Researcher: The site on this DUF306 domain-containing protein from Alphaproteobacteria offers exposed strand backbone, small hydrophobic patches and positively charged arginines. How does a minibinder satisfy all three?

The target sequence is MTTALMMLAACATNGTGASPTGAASVSTLQEGEWRVENIRGAGVIDNLPATLLFGPDGRLSGNATCNRLIASYTVDGSKLTISPAGTTMMACPPALMDQERKLVDLLGKVSSYSIDHTGALVLTTTSGDKLVARR

The starting binder is GYNIYAEIELSNGDIIEAYLYDDGTIYMAAYEIDGEDPYDALDQYDLDEVFDLAYAAIRDKYDAYLAAQ

Predicted structure:
């Protein structure tokens, strides 16, 4: 009577790098300026682009619609943390100021990012709200 | 309404102002002082440097505020 000793092969989990729909890529995030298209499902005002530039030194800069925007950021995989933003103090018409406030508020709550299959940057907040930007 | 205000005097006499608002935004300004009159000078400065000063000053005031609670 031979007792068969079954050696279970270790599960090969080292290849489970299946990315979610949309991939985190810090080099893509930092590669160029992003033009904001959508803030929490709402389109942006035409002819006055809101922009975001993620510098390789951990500096976020851009245009928050009316005012210039500066912040610090860190990344760890798909996790993205943005500091309180600094802005200049120009006054613009209420619709522009409202869009700027929505943008800056969202940035302070961002918890993750991805680049989707169309090449768009998607920023996601802790509450699940999203910003979409393109090059 | 802002919660915290900080002012940074530069060696050339210019003033950096920082305001931490309720929404978490730090509003930044820079002024040249000529006599007693302030003149907007923000365009003369690298905004990255202004932000570093403003953020550090706001953090120092915020930490002091928390310690005094």
């Amino acid at each position: 009577m031979t007792t068969a000793l079954m050696m279970l092969a270790a599960c090969a989990t080292n290849g489970t790098g299946a990315s979610p729909t949309g991939a985190a890529s810090v080099s893509t995030l930092q590669e160029g300026e992003w033009r904001v298209e959508n803030i929490r499902g709402a389109g942006v005002i035409d002819n006055l682009p809101a922009t975001l530039l993620f510098g390789p030194d951990g500096r976020l800069s851009g245009n928050a619609t009316c005012n210039r925007l500066i912040a610090s950021y860190t990344v760890d995989g798909s996790k993205l943390t943005i500091s309180p933003a600094g802005t200049t103090m120009m006054a613009c018409p209420p619709a522009l100021m409202d869009q700027e406030r929505k943008l800056v508020d969202l940035l302070g709550k961002v918890s993750s990012y991805s680049i989707d299959h169309t090449g768009a940057l998607v920023l996601t907040t802790t509450s699940g709200d999203k910003l979409v930007a393109r090059r | 309404g802002y919660n915290i205000y900080a002012e940074i005097e530069l060696s050339n006499g210019d003033i950096i102002e920082a305001y931490l608002y309720d929404d978490g935004t730090i509003y930044m300004a820079a002024y040249e002082i000529d006599g007693e009159d302030p003149y907007d000078a923000l365009d003369q400065y690298d905004l990255d440097e202004v932000f570093d000063l403003a953020y550090a000053a706001i953090r120092d005031k915020y930490d002091a505020y928390l310690a005094a609670q």

Modeller: Every structure and outcome here is a prediction, with no affinity measurement behind it. Initially, the binder's third strand pairs with the target through backbone hydrogen bonds to Ala85 and Thr87. A binder helix lies alongside, covering target Ile70 and forming salt bridges to target Arg59.

Researcher: Does changing the binder with Tyr5Arg+Met28Phe+Asp48Val improve complementarity?

Modeller: No, predicted binding worsens greatly, and no reliable pose emerges. In the starting design, Met28 rests against target Gly86 and Thr87, Asp48 pairs with target Arg59, and Tyr5 has no lasting contact. Valine cannot keep the salt bridge, and a rigid ring may fit poorly in place of methionine, but I cannot separate their effects.

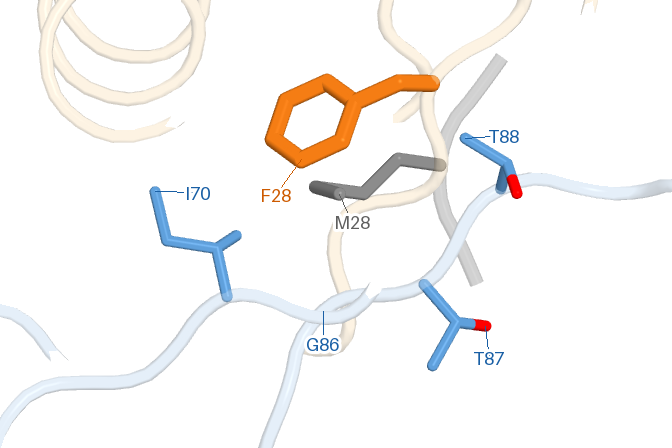
Met28Phe near target Ile70, Gly86, Thr87 and Thr88, with the old side chain gray, the new one orange and target residues blue. Here and below, any dashes link polar atoms that lie close in one sampled model; some don't hold up in repeat predictions, and the text doesn't count them.

Researcher: I'm thinking about Tyr19Phe+Met28Ile+Leu47Ala. Worth it?

Modeller: Probably not; binding is predicted to fall sharply, with no dependable placement. Binder Tyr19 contacts target Met89, while binder Leu47 reaches target Arg68, Ile70 and Thr88. Alanine gives up most of that reach, and isoleucine puts a branch beside the binder's paired backbone at 28. Either could contribute.

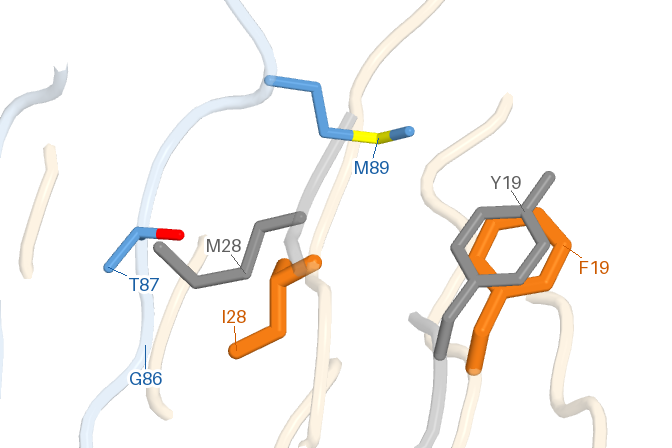
Met28Ile and Tyr19Phe, laid onto the earlier pose, with target Gly86, Thr87 and Met89.

Researcher: Would swapping the incumbent for Phe51Arg improve our hit?

Modeller: No, a large predicted setback that leaves the pose uncertain. The binder's Phe51 ring lies against target Arg59, Ile70, Ala71 and Gly86. Arginine probably fails to replace that broad nonpolar surface, and it brings positive charge toward Arg59.

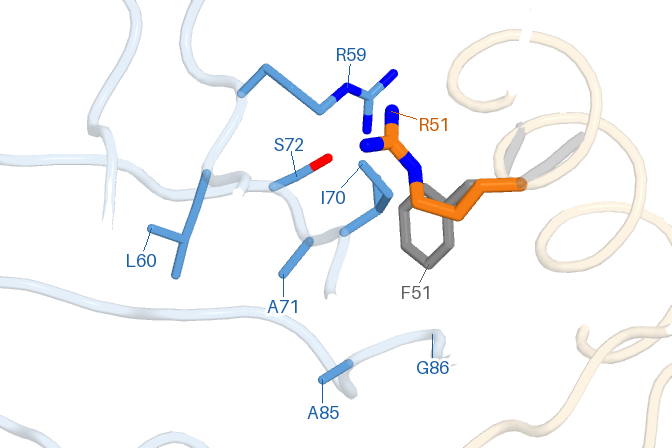
Phe51Arg, laid onto the earlier pose, among target Arg59, Ile70, Ala71 and Gly86.

Researcher: Does Gly24Val make a better match to the target?

Modeller: Yes, predicted binding improves greatly. Gly24, on the binder's third strand, only grazes target Pro84 and Ala85, whereas valine reaches target Val104 and Asp105. Binder Ile26 also gains target Pro84, though binder Tyr19 loses target Met89. The added hydrophobic contact and valine's preference for strands may both help. This becomes the incumbent.

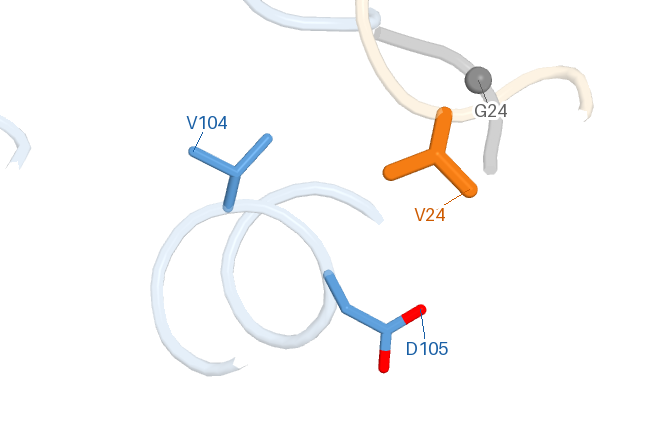
Gly24Val beside target Val104 and Asp105.

Researcher: Is Ile26Tyr+Met28Val+Tyr31Leu worth trying?

Modeller: Probably not; a steep fall in binding is expected, and the pose is unresolved. Binder Ile26 hydrogen-bonds through its backbone to target Ala85 and Thr87, and Met28 likewise to Thr87. Binder Tyr31 has no steady contact. Altering two side chains in the paired segment could disturb its alignment, though neither is tested alone here.

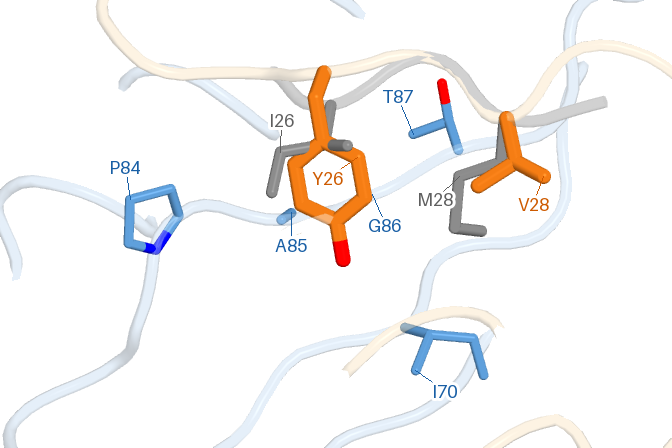
Ile26Tyr and Met28Val near target Ile70 and Pro84 through Thr87.

Researcher: Would Thr25Ile be an advance on the incumbent?

Modeller: No, a large setback in the predictions, with no trustworthy pose. Binder Thr25 touches target Val104, so a more hydrophobic residue looks reasonable. However, the neighbouring binder Val24 also contacts Val104, and the pair may be too bulky together. That remains an inference.

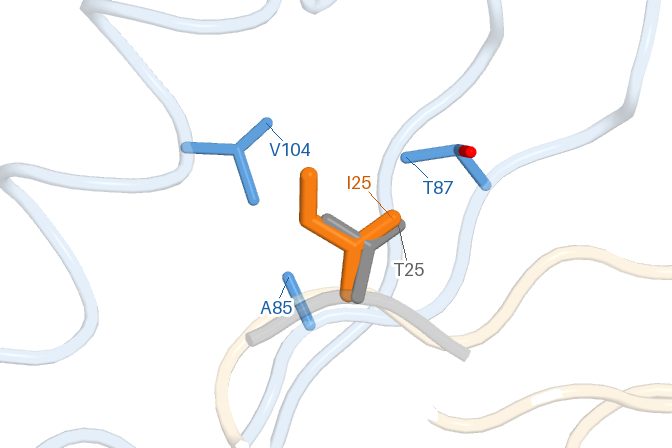
Thr25Ile near target Ala85, Thr87 and Val104.

Researcher: Does Ile4Ala improve the fit?

Modeller: Yes, predicted binding improves. Neither residue at this position on the binder's first strand makes lasting contact with the target, so the contacts don't explain the gain. The new incumbent carries Ala4 and Val24.

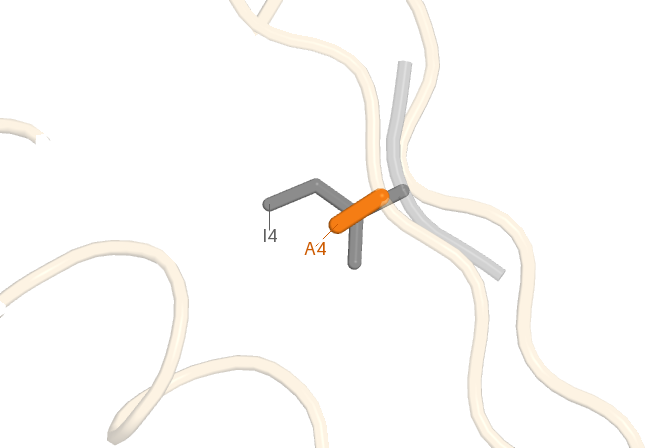
Ile4Ala, with no target residue close enough to be drawn.

Researcher: What about Ala29Ile+Leu42Glu+Tyr55Arg? Worth it?

Modeller: Probably not; predicted binding drops heavily and no convincing pose remains. In the incumbent, Ala29 just brushes target Met89, the loop residue Leu42 meets target Thr88, and Tyr55 meets target Ser83. Adding two charges at formerly neutral contacts could be costly, as could the extra bulk at 29.

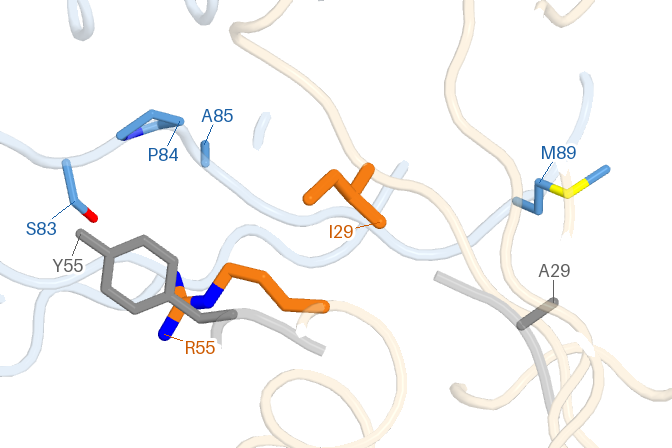
Tyr55Arg and Ala29Ile with target Ser83, Pro84, Ala85 and Met89.

Researcher: Would switching to Val24His+Leu47Trp+Asp48Glu improve our hit?

Modeller: No, a major predicted setback, and the binder shifts. Its Val24 touches target Val104 and makes a backbone hydrogen bond to target Ala85, but His24 holds neither. Trp47 only skims target Ile70, where leucine fitted closely, and Glu48 loses the salt bridge to target Arg59 despite keeping the charge. New contacts with target Met89 and Arg68 apparently don't compensate.

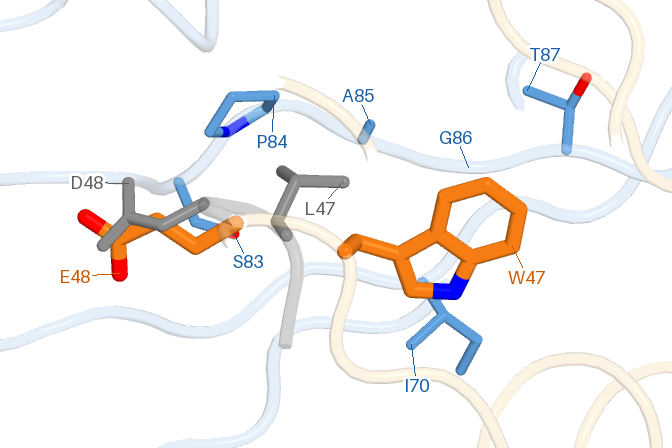
Leu47Trp and Asp48Glu, with the old binder laid onto the new pose, near target Ile70 and Ser83 through Thr87.

Researcher: Does Asp23Lys+Ile26Leu+Tyr27Phe improve complementarity?

Modeller: No, computed binding is much worse, although most contacts survive. Binder Lys23 grazes target Pro84 as aspartate does, and binder Phe27 still meets target Met89. Leu26 keeps the backbone bonds but loses isoleucine's contact with Pro84, while binder Leu47 loses target Thr88. These modest differences don't clearly account for so large a decline.

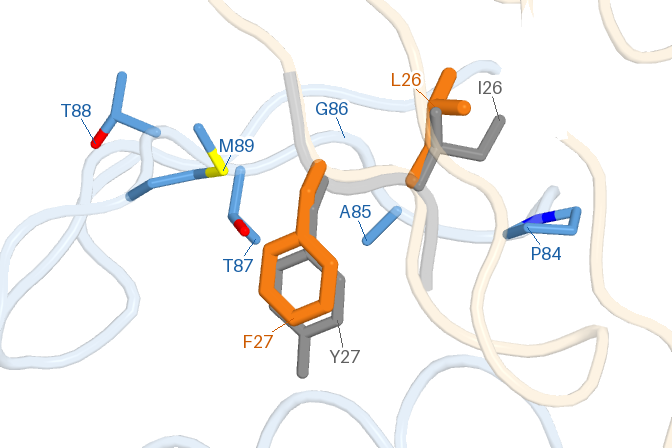
Ile26Leu and Tyr27Phe beside target Pro84 through Met89.

Researcher: I'm considering Asn3Leu+Val24Gly+Thr25Ile. Worth it?

Modeller: Probably, yes. A gain in binding is predicted. Binder position 3 stays out of contact, and the restored Gly24 gives up target Val104 and the backbone bond to target Ala85. Ile25, however, reaches target Gly86 as well as Val104. Elsewhere, binder Tyr19 regains target Met89, Met28 meets target Ile70, and Asp48 nestles against target Arg59, while Ile26 loses target Pro84.

Researcher: How does that square with the earlier Thr25Ile candidate?

Modeller: There it sits beside Val24, so glycine may make room for it. Positions 3 and 4 also differ, so that explanation is unproven. The incumbent now carries Leu3, Ala4 and Ile25, with glycine back at 24.

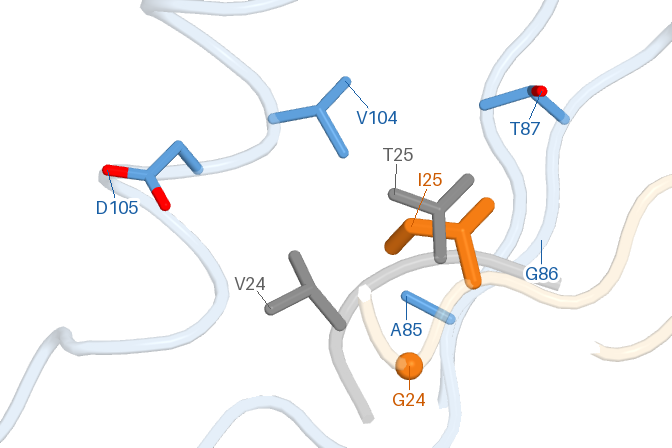
Thr25Ile and Val24Gly near target Ala85, Gly86, Thr87, Val104 and Asp105.

Researcher: Would Asp48Tyr+Phe51Val+Asp52Arg beat the incumbent?

Modeller: No, a severe predicted setback, without a credible pose. Binder Asp48 and Asp52 both form salt bridges to target Arg59, and this candidate removes one charge and reverses the other. Valine is also much smaller than Phe51, whose contacts now extend to target Pro84 and Ala85. Any of these could matter.

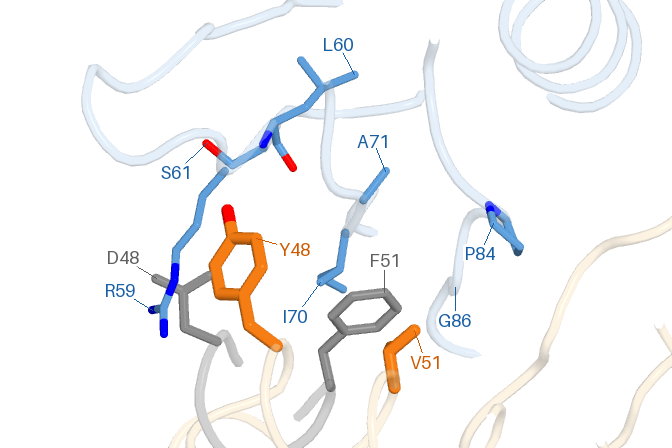
Phe51Val and Asp48Tyr near target Arg59, Ile70, Ala71, Pro84 and Gly86.

Researcher: Does Ile26Tyr on its own improve the interface?

Modeller: No, predicted binding worsens greatly and the placement becomes uncertain. The incumbent's Ile26 contacts the target through backbone bonds to Ala85 and Thr87. Tyrosine could make those too, so its side chain presumably disturbs the strand's geometry or surroundings.

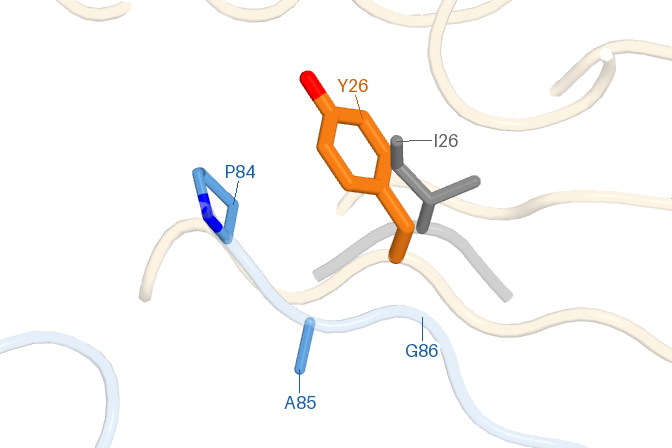
Ile26Tyr beside target Pro84, Ala85 and Gly86.

Researcher: And Ile26Trp, is that worth it?

Modeller: Probably not; binding is predicted to fall, though less drastically. Trp26 lies against target Pro84, Ala85 and Gly86 and hydrogen-bonds to the backbone of the first two. It keeps the strand pairing with target Thr87 but loses that with Ala85. Binder Phe51 loses Pro84 and Ala85, and binder Ile25 trades Gly86 for target Arg101. Tryptophan seems to win contacts at its neighbours' expense. Since it retains a pose, size alone cannot explain the tyrosine result.

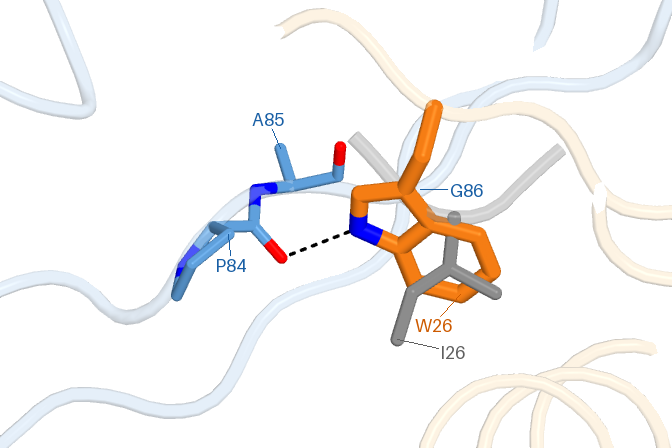
Ile26Trp beside target Pro84, Ala85 and Gly86.

Researcher: Would replacing the incumbent with Phe51Asp improve our hit?

Modeller: No, a large setback is predicted, with no settled pose. Aspartate might attract target Arg59, but it cannot cover target Ile70, Ala71 and Pro84 through Gly86 as the ring does. With either charge faring badly here, the likely requirement is a broad nonpolar side chain.

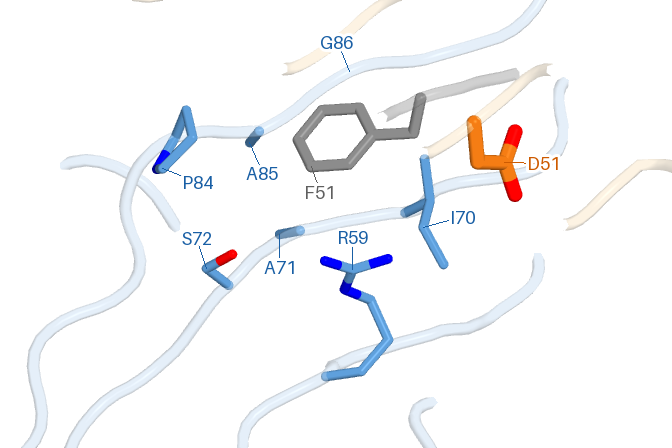
Phe51Asp, laid onto the earlier pose, among target Arg59, Ile70, Ala71 and Pro84 through Gly86.

Researcher: Does Tyr55Lys complement the target better?

Modeller: No, predicted binding is far worse. Binder Tyr55 rests on target Pro84, whereas lysine gives that up and puts positive charge near target Arg59. Binder Phe51 loses Arg59, Met28 loses target Ile70, and Ile25 loses target Gly86. Repulsion and the missing ring may together loosen the interface.

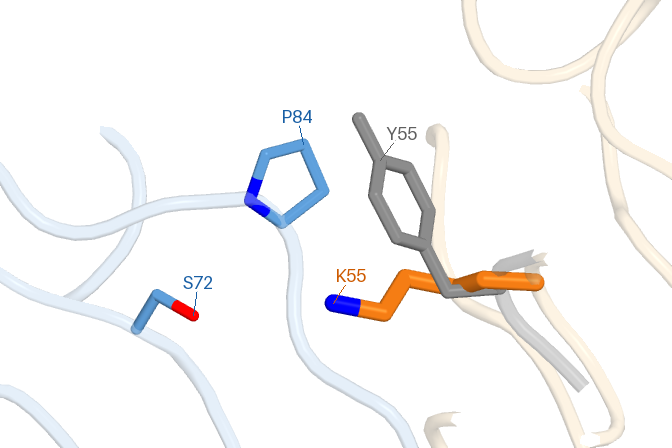
Tyr55Lys near target Ser72 and Pro84.

Researcher: Which design comes out best overall?

Modeller: The one carrying Asn3Leu+Ile4Ala+Thr25Ile. It is predicted to bind far better than the starting design, with a confidently modelled interface.

Its sequence is GYLAYAEIELSNGDIIEAYLYDDGIIYMAAYEIDGEDPYDALDQYDLDEVFDLAYAAIRDKYDAYLAAQ

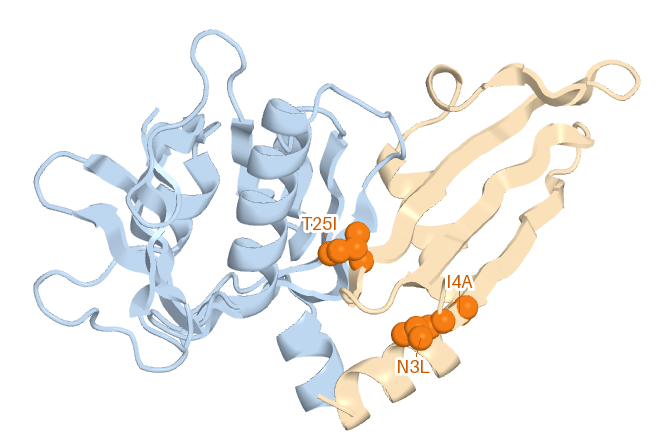
The whole final complex, with the target pale blue, the binder pale orange and side chains that differ from the start as orange spheres.

Researcher: So what does this target want from a binder?

Modeller: The predictions favor a strand paired with target Ala85 and Thr87 through binder Ile26 and Met28. Isoleucine fares best of the residues tried at 26, while flexible methionine at 28 is only ever replaced alongside other changes. They also favor a branched hydrophobic side chain reaching target Val104, from either Val24 or Ile25 beside Gly24.

On the binder's helix, they favor a nonpolar ring at 51 over target Ile70 and Gly86, and tyrosine at 55 against target Pro84. The best design also keeps Asp48 and Asp52 paired with target Arg59, though their separate contributions are untested. Its remaining contacts are leucines at 42 and 47 against target Thr88, tyrosines at 19 and 27 against target Met89, and Tyr62 hydrogen-bonded to target Ser83.

The predictions argue against either charge at binder position 51, positive charge near target Arg59, aromatic residues at binder position 26, and combining Val24 with Ile25.